How does a binder cover a patch of exposed aromatic rings while also accommodating the charged loops around it? That is the problem posed by this site on a DUF6292 domain-containing protein from Pseudonocardiaceae. Burying nonpolar surface is generally favorable, but any polar group stripped of water needs a new partner.

Target sequence: MIDDLRDYLAAVSAQVGVGLESCCWGSEAPAWAYVALDWRLSGRDVALLWDAGSGWSIATEPDMGRDLDVVARLDGEVSPPPAAVADFVAALRSDASPEATTAA

Starting binder, a nanobody: QVQLVESGGGLVQPGGSLRLSCAASGFTISDYFMTWVRQAPGKGPEWIAVIENDRPINRTDSTKGRFTISRDNAKNTLYLQMTSLKPEDTALYYCAKISVEDGLRYYRGPGTQVTVSS

A model of the two together, with the target as the first chain:
């Protein structure tokens, strides 16, 4: 069943500040997902990409996009906790800002 | 060379119907996940529907029952049949090819504008 993928994407999308309406996914072999984010990098829309073989990555989408430009990949587990995906996104977003970084 | 070209958009009255077409070249649409997406001005993309193994699946409740994705493999063309159109359906509509062989790849056309207004 693909209910687990949908529930997982609902949790991930909420953690990154969007919702399931921003997600597209396919349930069968290999499973995949695309999560549209609500911010831009260098004038391009940013998205999270996922597939069951490669796990998560972040990409930028050209306006007339033929292919996505993958800018970072999340190492480790294919399906990490949603908070780990959110941390991955936050780290990239912080790198894109010259005023980066809060000490925690 | 992969290309997707959408057509069939335009200005339509509320309650009207349109059929959007997405002509594909450089690949065979039956080999891939194919989807329709829309984006209204100032908003993020909204995923409408996907075809998985010839099974149309609506992804959004707002168009369920009104929009139907389909394809014609002989013409290598994807369709979106839209009925009972509402002003909130106003958006740029584009089709996309999704491949997952070497990680997720997403390829879309330039889109066709649908404007629903009295």

Residues are numbered sequentially along each chain, not by an antibody scheme. All structures and binding effects here are computed rather than measured, and may be mistaken.

What does Phe33Tyr, in the binder's CDR1 loop, do in the first round?

Prediction: Computed binding stays about level. Both rings rest on target Trp32, and tyrosine adds contact with target Gly26 and a hydrogen bond to the Glu28 backbone. These bring no net gain, so the starting design remains the running best.

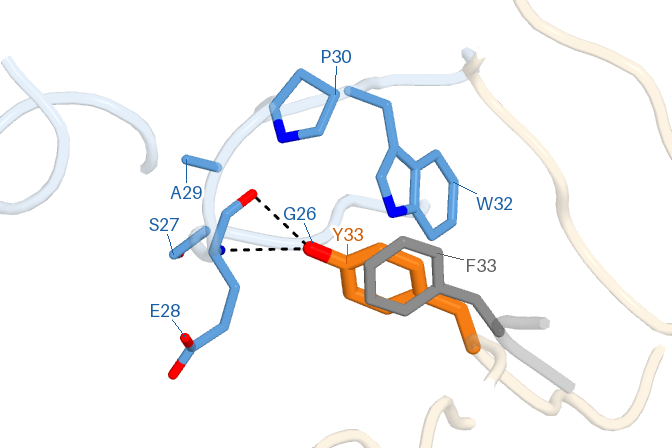
Phe33Tyr, with the old side chain gray, the new one orange, and target residues including Gly26, Glu28 and Trp32 blue. Each close-up shows one of several predicted models, with close polar atoms joined by dashes; the text follows the consensus of the predictions, so the two can differ.

How does Arg59Phe fare in CDR2?

Prediction: It roughly ties with the running best and is not kept. Arginine lies against target Trp25 and hydrogen-bonds to its backbone. Phenylalanine gives up that bond but touches target Cys24 as well as Trp25, perhaps an even trade.

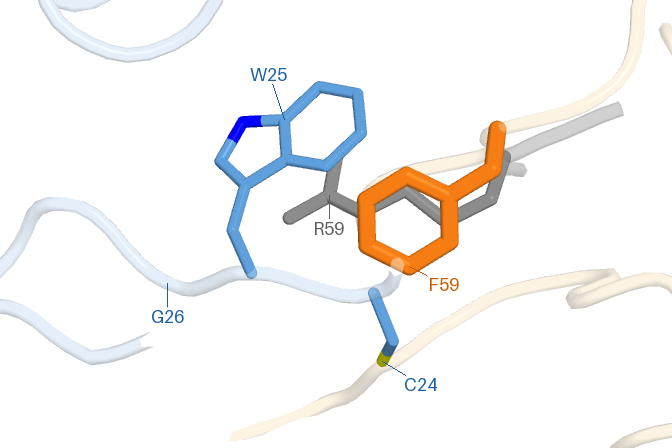
Arg59Phe beside target Cys24, Trp25 and Gly26.

What follows from Val100Glu in CDR3?

Prediction: Computed binding goes down, and valine stays. It sits against target Pro30 and Trp32, a nonpolar spot that plausibly suits a charge poorly. The variant cannot be placed reliably on the target, so its contacts are unknown.

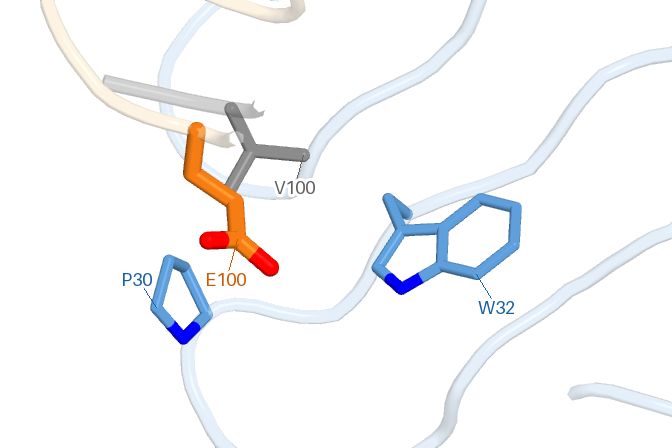
Val100Glu with target Pro30 and Trp32.

Does moving a branch point matter, as in the CDR3 change Leu104Ile?

Prediction: The modelled interaction is about as strong as before, and leucine is retained. Both isomers contact target Trp32 and Leu49. Isoleucine also reaches target Trp50, while a hydrogen bond from the binder's backbone to target Asp51 disappears.

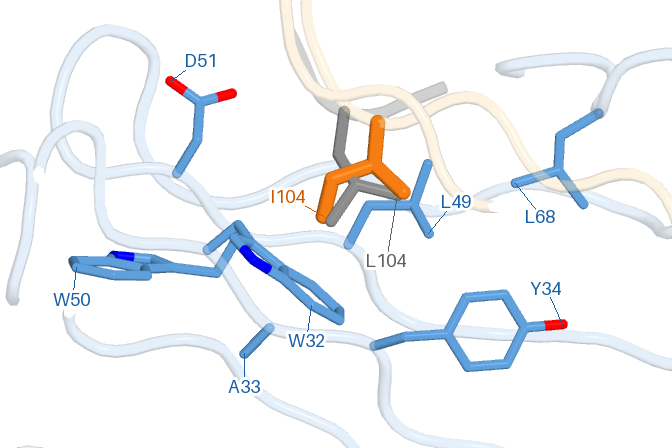
Leu104Ile among target residues including Trp32, Leu49, Trp50 and Asp51.

What happens when Arg105Lys exchanges one positive CDR3 residue for another?

Prediction: Computed binding hardly moves, so the change is set aside. Arginine forms a salt bridge with target Asp67, which lysine only grazes. This suggests that the bridge contributes little.

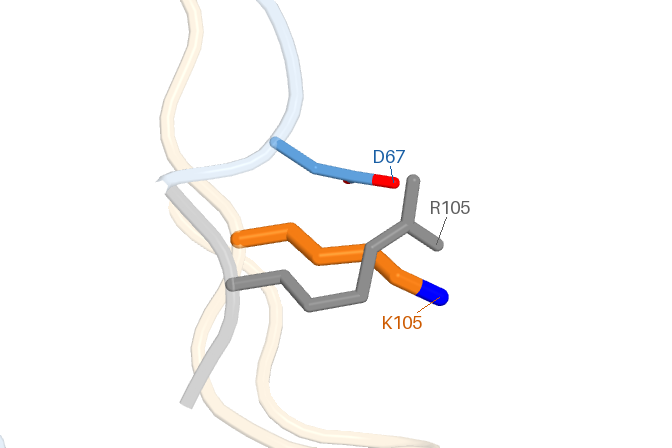
Arg105Lys near target Asp67.

How does Tyr107Ser, also in CDR3, compare?

Prediction: It comes out neither ahead nor behind, and tyrosine stays. Large or small, the side chain only skims target Gly65 and Arg66, so the ring appears to do little at the interface.

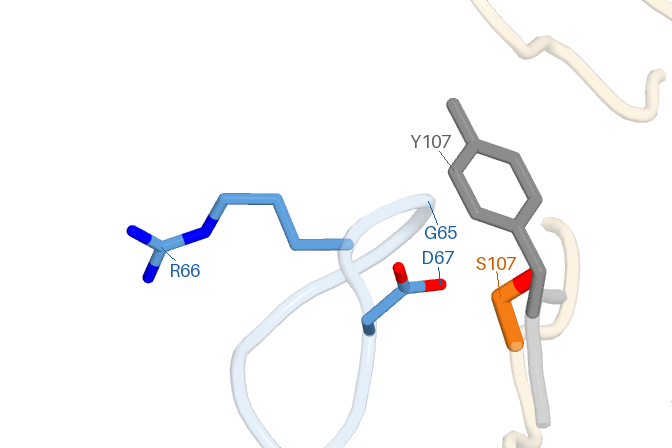
Tyr107Ser alongside target Gly65, Arg66 and Asp67.

What does a larger side chain do in CDR2, with Val50Tyr?

Prediction: Computed binding is essentially unchanged. Valine scarcely reaches target Trp25 and Trp32, whereas tyrosine settles against target Cys24. Despite that added contact, the starting design is still the running best.

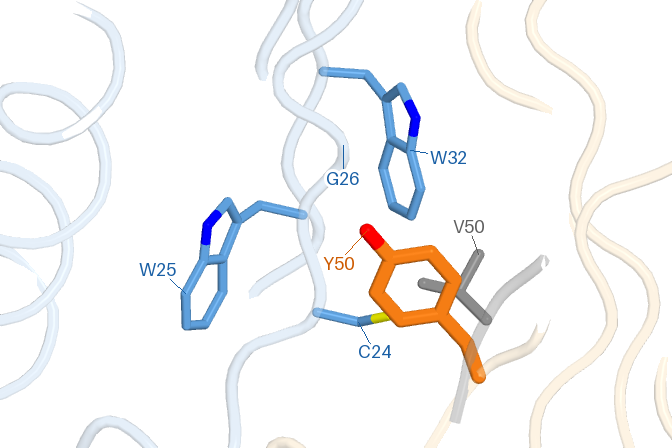
Val50Tyr with target Cys24, Trp25, Gly26 and Trp32.

And what does a larger side chain do in CDR3, with Ile98Trp?

Prediction: The modelled interaction gets much stronger, making this the new running best. Isoleucine touches only target Trp32, but tryptophan spans Cys24, Trp32 and Tyr34. Its broad ring system probably suits this aromatic face of the target's strands. Nearby, binder Tyr106 gains a hydrogen bond to target Glu61, while binder Arg105 loses its salt bridge.

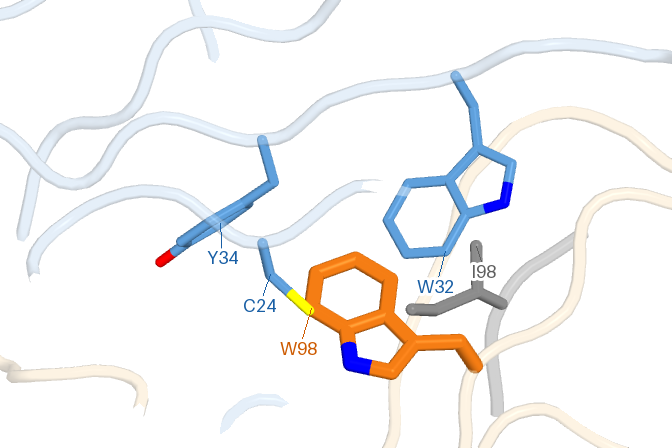
Ile98Trp with target Cys24, Trp32 and Tyr34.

With binder Trp98 carried forward, what does Val100Ala do?

Prediction: It comes out behind and is dropped. Alanine holds no lasting contact where valine meets target Pro30 and Trp32. Together with the glutamate result, this suggests a need for a nonpolar side chain long enough to reach them.

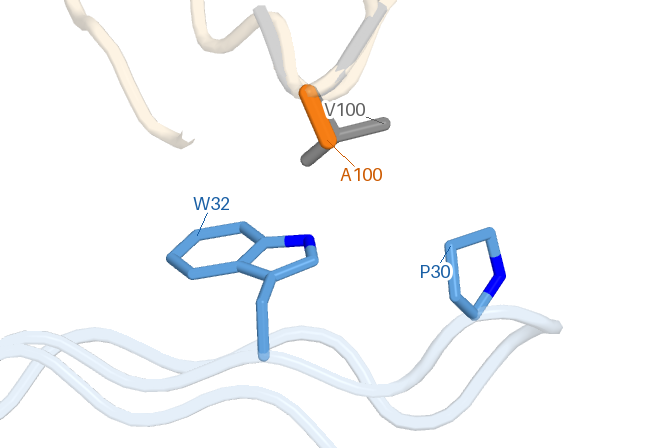
Val100Ala near target Pro30 and Trp32.

What is the effect of Thr35Asn in CDR1?

Prediction: Computed binding goes down sharply, so threonine stays. Either residue merely brushes target Cys24, which does not explain the loss. Elsewhere, binder Trp47 loses contact with target Cys23, and binder Arg59 loses its hydrogen bond to target Trp25. The change may disturb how the nanobody sits.

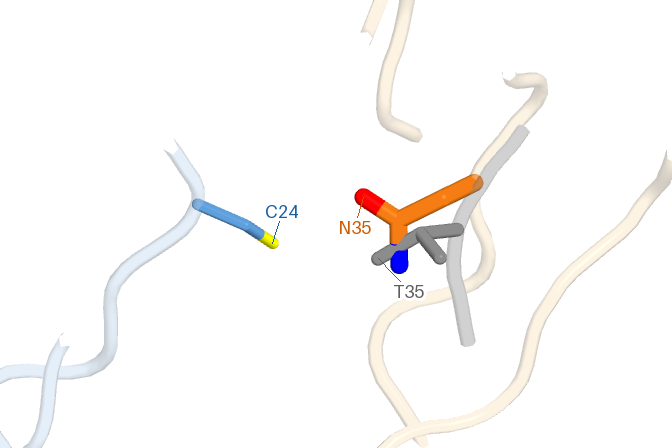
Thr35Asn near target Cys24.

How does the CDR2 change Ile57Glu turn out?

Prediction: It comes out ahead and joins Ile98Trp in the running best. Neither side chain makes a persistent contact with the target, so the contacts offer no explanation.

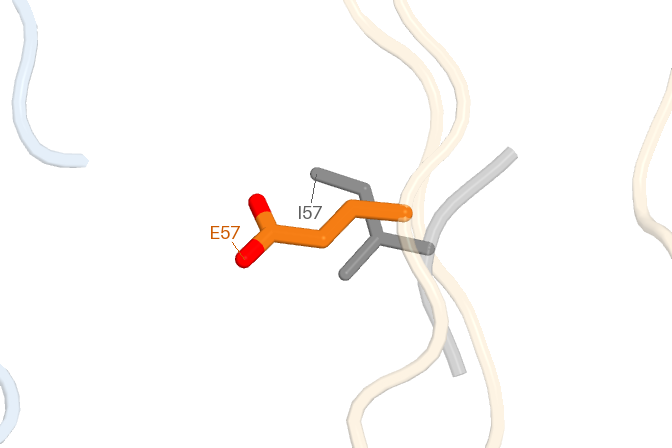
Ile57Glu, with no target residue close enough to be drawn.

What happens when Trp98Phe puts a different aromatic residue in CDR3?

Prediction: The modelled interaction gets weaker, and tryptophan is kept. Phenylalanine still touches target Cys24, Trp32 and Tyr34, but its smaller ring presumably covers them less fully. The hydrogen bond between binder Tyr106 and target Glu61 is also lost.

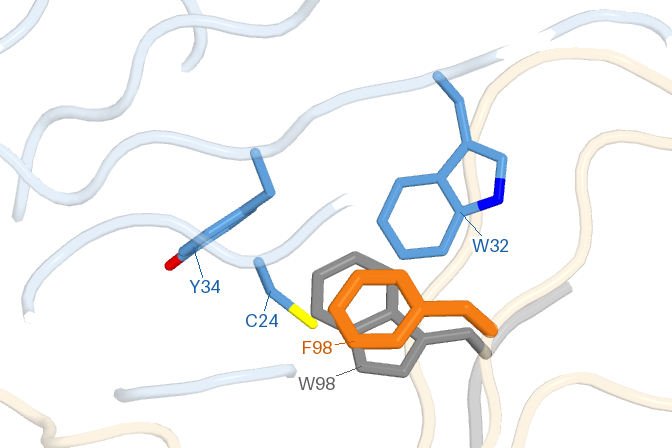
Trp98Phe beside target Cys24, Trp32 and Tyr34.

Further along CDR3, what does Tyr106Ile do?

Prediction: This variant falls far behind the running best. Tyrosine lies against target Tyr34, Glu61, Met64 and Gly65, hydrogen-bonding to Tyr34, Glu61 and the Gly65 backbone. Isoleucine, with neither ring nor hydroxyl, keeps only a contact with Gly65, which likely accounts for the drop.

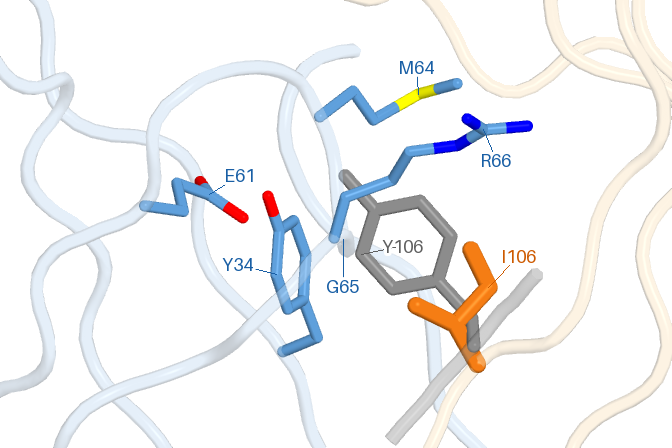
Tyr106Ile with target residues including Tyr34, Glu61, Met64 and Gly65.

What about Tyr106Arg at the same position?

Prediction: Computed binding goes down steeply, and tyrosine stays. Arginine forms a salt bridge with target Glu61 and touches Leu68, but leaves target Tyr34, Met64 and Gly65. A charge pair apparently cannot replace the ring's fit and hydrogen bonds.

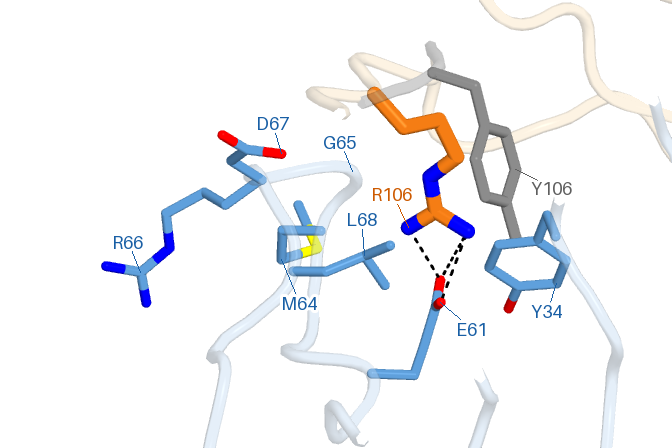
Tyr106Arg among target residues including Tyr34, Glu61 and Leu68.

And how does Tyr106Trp fare?

Prediction: The modelled interaction weakens, though less than with isoleucine or arginine. Tryptophan contacts target Cys24, Trp32, Tyr34 and Met64 but makes none of tyrosine's hydrogen bonds. It may also crowd its neighbors, since binder Trp98 loses target Cys24 and binder Leu104 loses target Trp32. Tyrosine is retained.

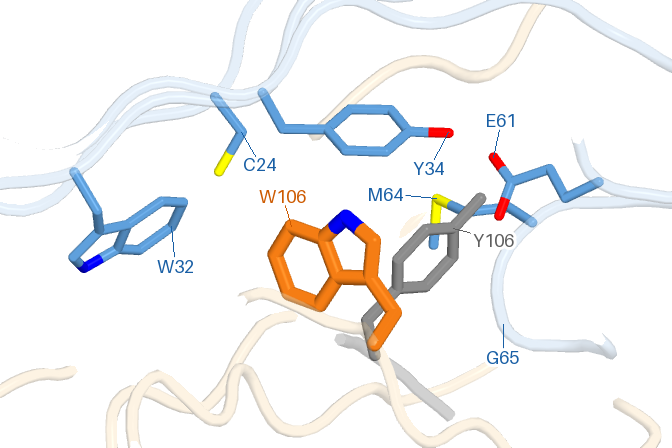
Tyr106Trp with target residues including Cys24, Trp32, Tyr34 and Met64.

With binder Glu57 in place, what does Trp98Ile do?

Prediction: Computed binding goes down by a large margin, so tryptophan stays. The restored isoleucine touches target Trp32 alone, giving up Cys24 and Tyr34. The order at this position, tryptophan over phenylalanine over isoleucine, fits the idea that broad aromatic coverage matters.

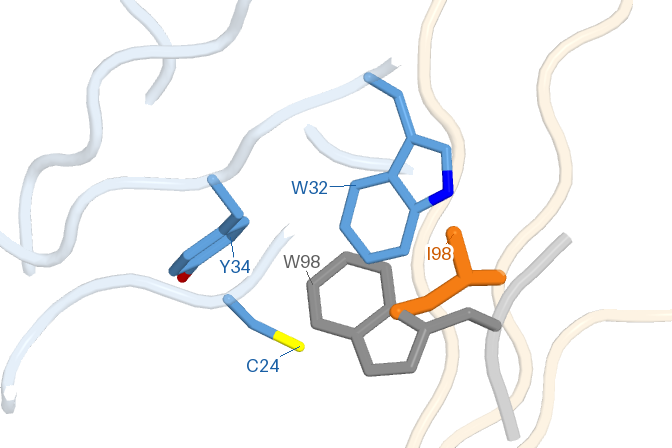
Trp98Ile with target Cys24, Trp32 and Tyr34.

What comes of reversing a CDR2 charge with Glu52Arg?

Prediction: It comes out far behind and is not adopted. Glutamate sits near the like charge of target Glu28, and arginine turns that into a salt bridge, which alone would suggest a gain. However, binder Phe33 loses contact with target Trp25, and binder Tyr106 no longer rests on target Gly65. Those losses may contribute, but the cause is uncertain.

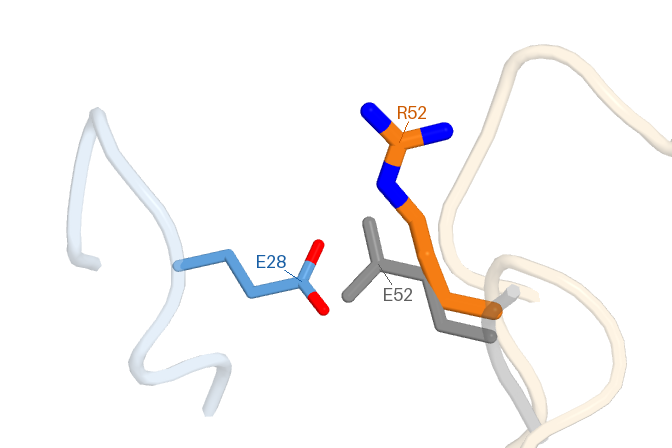
Glu52Arg near target Glu28.

How does Leu104Gln affect the design?

Prediction: The modelled interaction gets much weaker, and leucine remains. It nestles against target Trp32 and Leu49, whereas glutamine finds no stable contact. Since isoleucine is tolerated in an earlier round, nonpolar character seems to matter more here than exact shape.

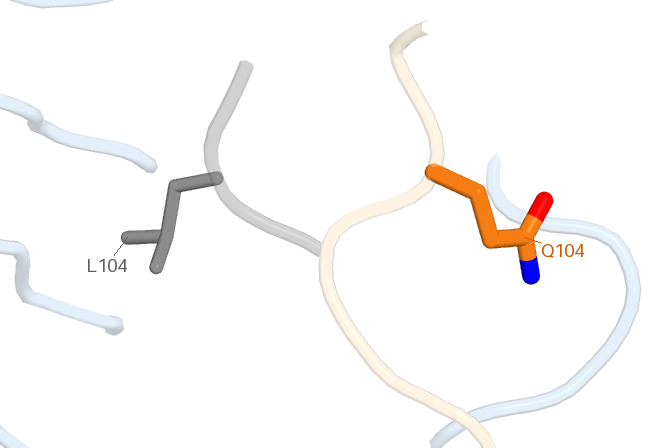
Leu104Gln, with the old binder laid onto the new pose and no target residue close enough to be drawn.

The best design overall is Ile57Glu + Ile98Trp. It comes out far ahead of the start in the prediction, and its interface is modelled with confidence.

Final sequence: QVQLVESGGGLVQPGGSLRLSCAASGFTISDYFMTWVRQAPGKGPEWIAVIENDRPENRTDSTKGRFTISRDNAKNTLYLQMTSLKPEDTALYYCAKWSVEDGLRYYRGPGTQVTVSS

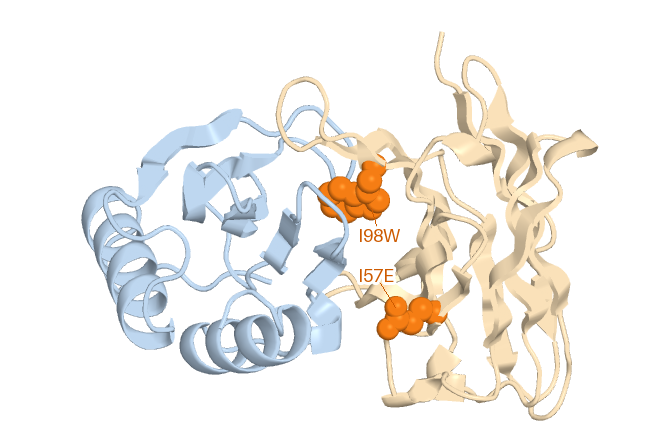
The whole final complex, with the target pale blue, the binder pale orange, and binder Glu57 and Trp98 as orange spheres.

For this target, the predictions favor a binder whose CDR3 covers the exposed aromatic face. That means tryptophan at binder position 98, across target Cys24, Trp32 and Tyr34, and tyrosine at 106, combining ring contact with hydrogen bonds to target Tyr34, Glu61 and Gly65. Nonpolar side chains complete the patch around target Trp32: valine at binder position 100, and leucine or perhaps isoleucine at 104. Binder Phe33 and the framework residue Trp47 extend the modelled interface. The predictions also favor binder Glu57, Thr35 and Glu52 over the alternatives tried, for reasons their direct contacts do not reveal.

Binder positions 33, 50, 59, 105 and 107 each tolerate the one substitution tried in the starting design. The predictions disfavor shrinking 98 or 100, putting a charge at 100 or a polar group at 104, and replacing Tyr106. They also warn against trusting a new salt bridge by itself, since arginine forms one at both 52 and 106 while computed binding goes far down.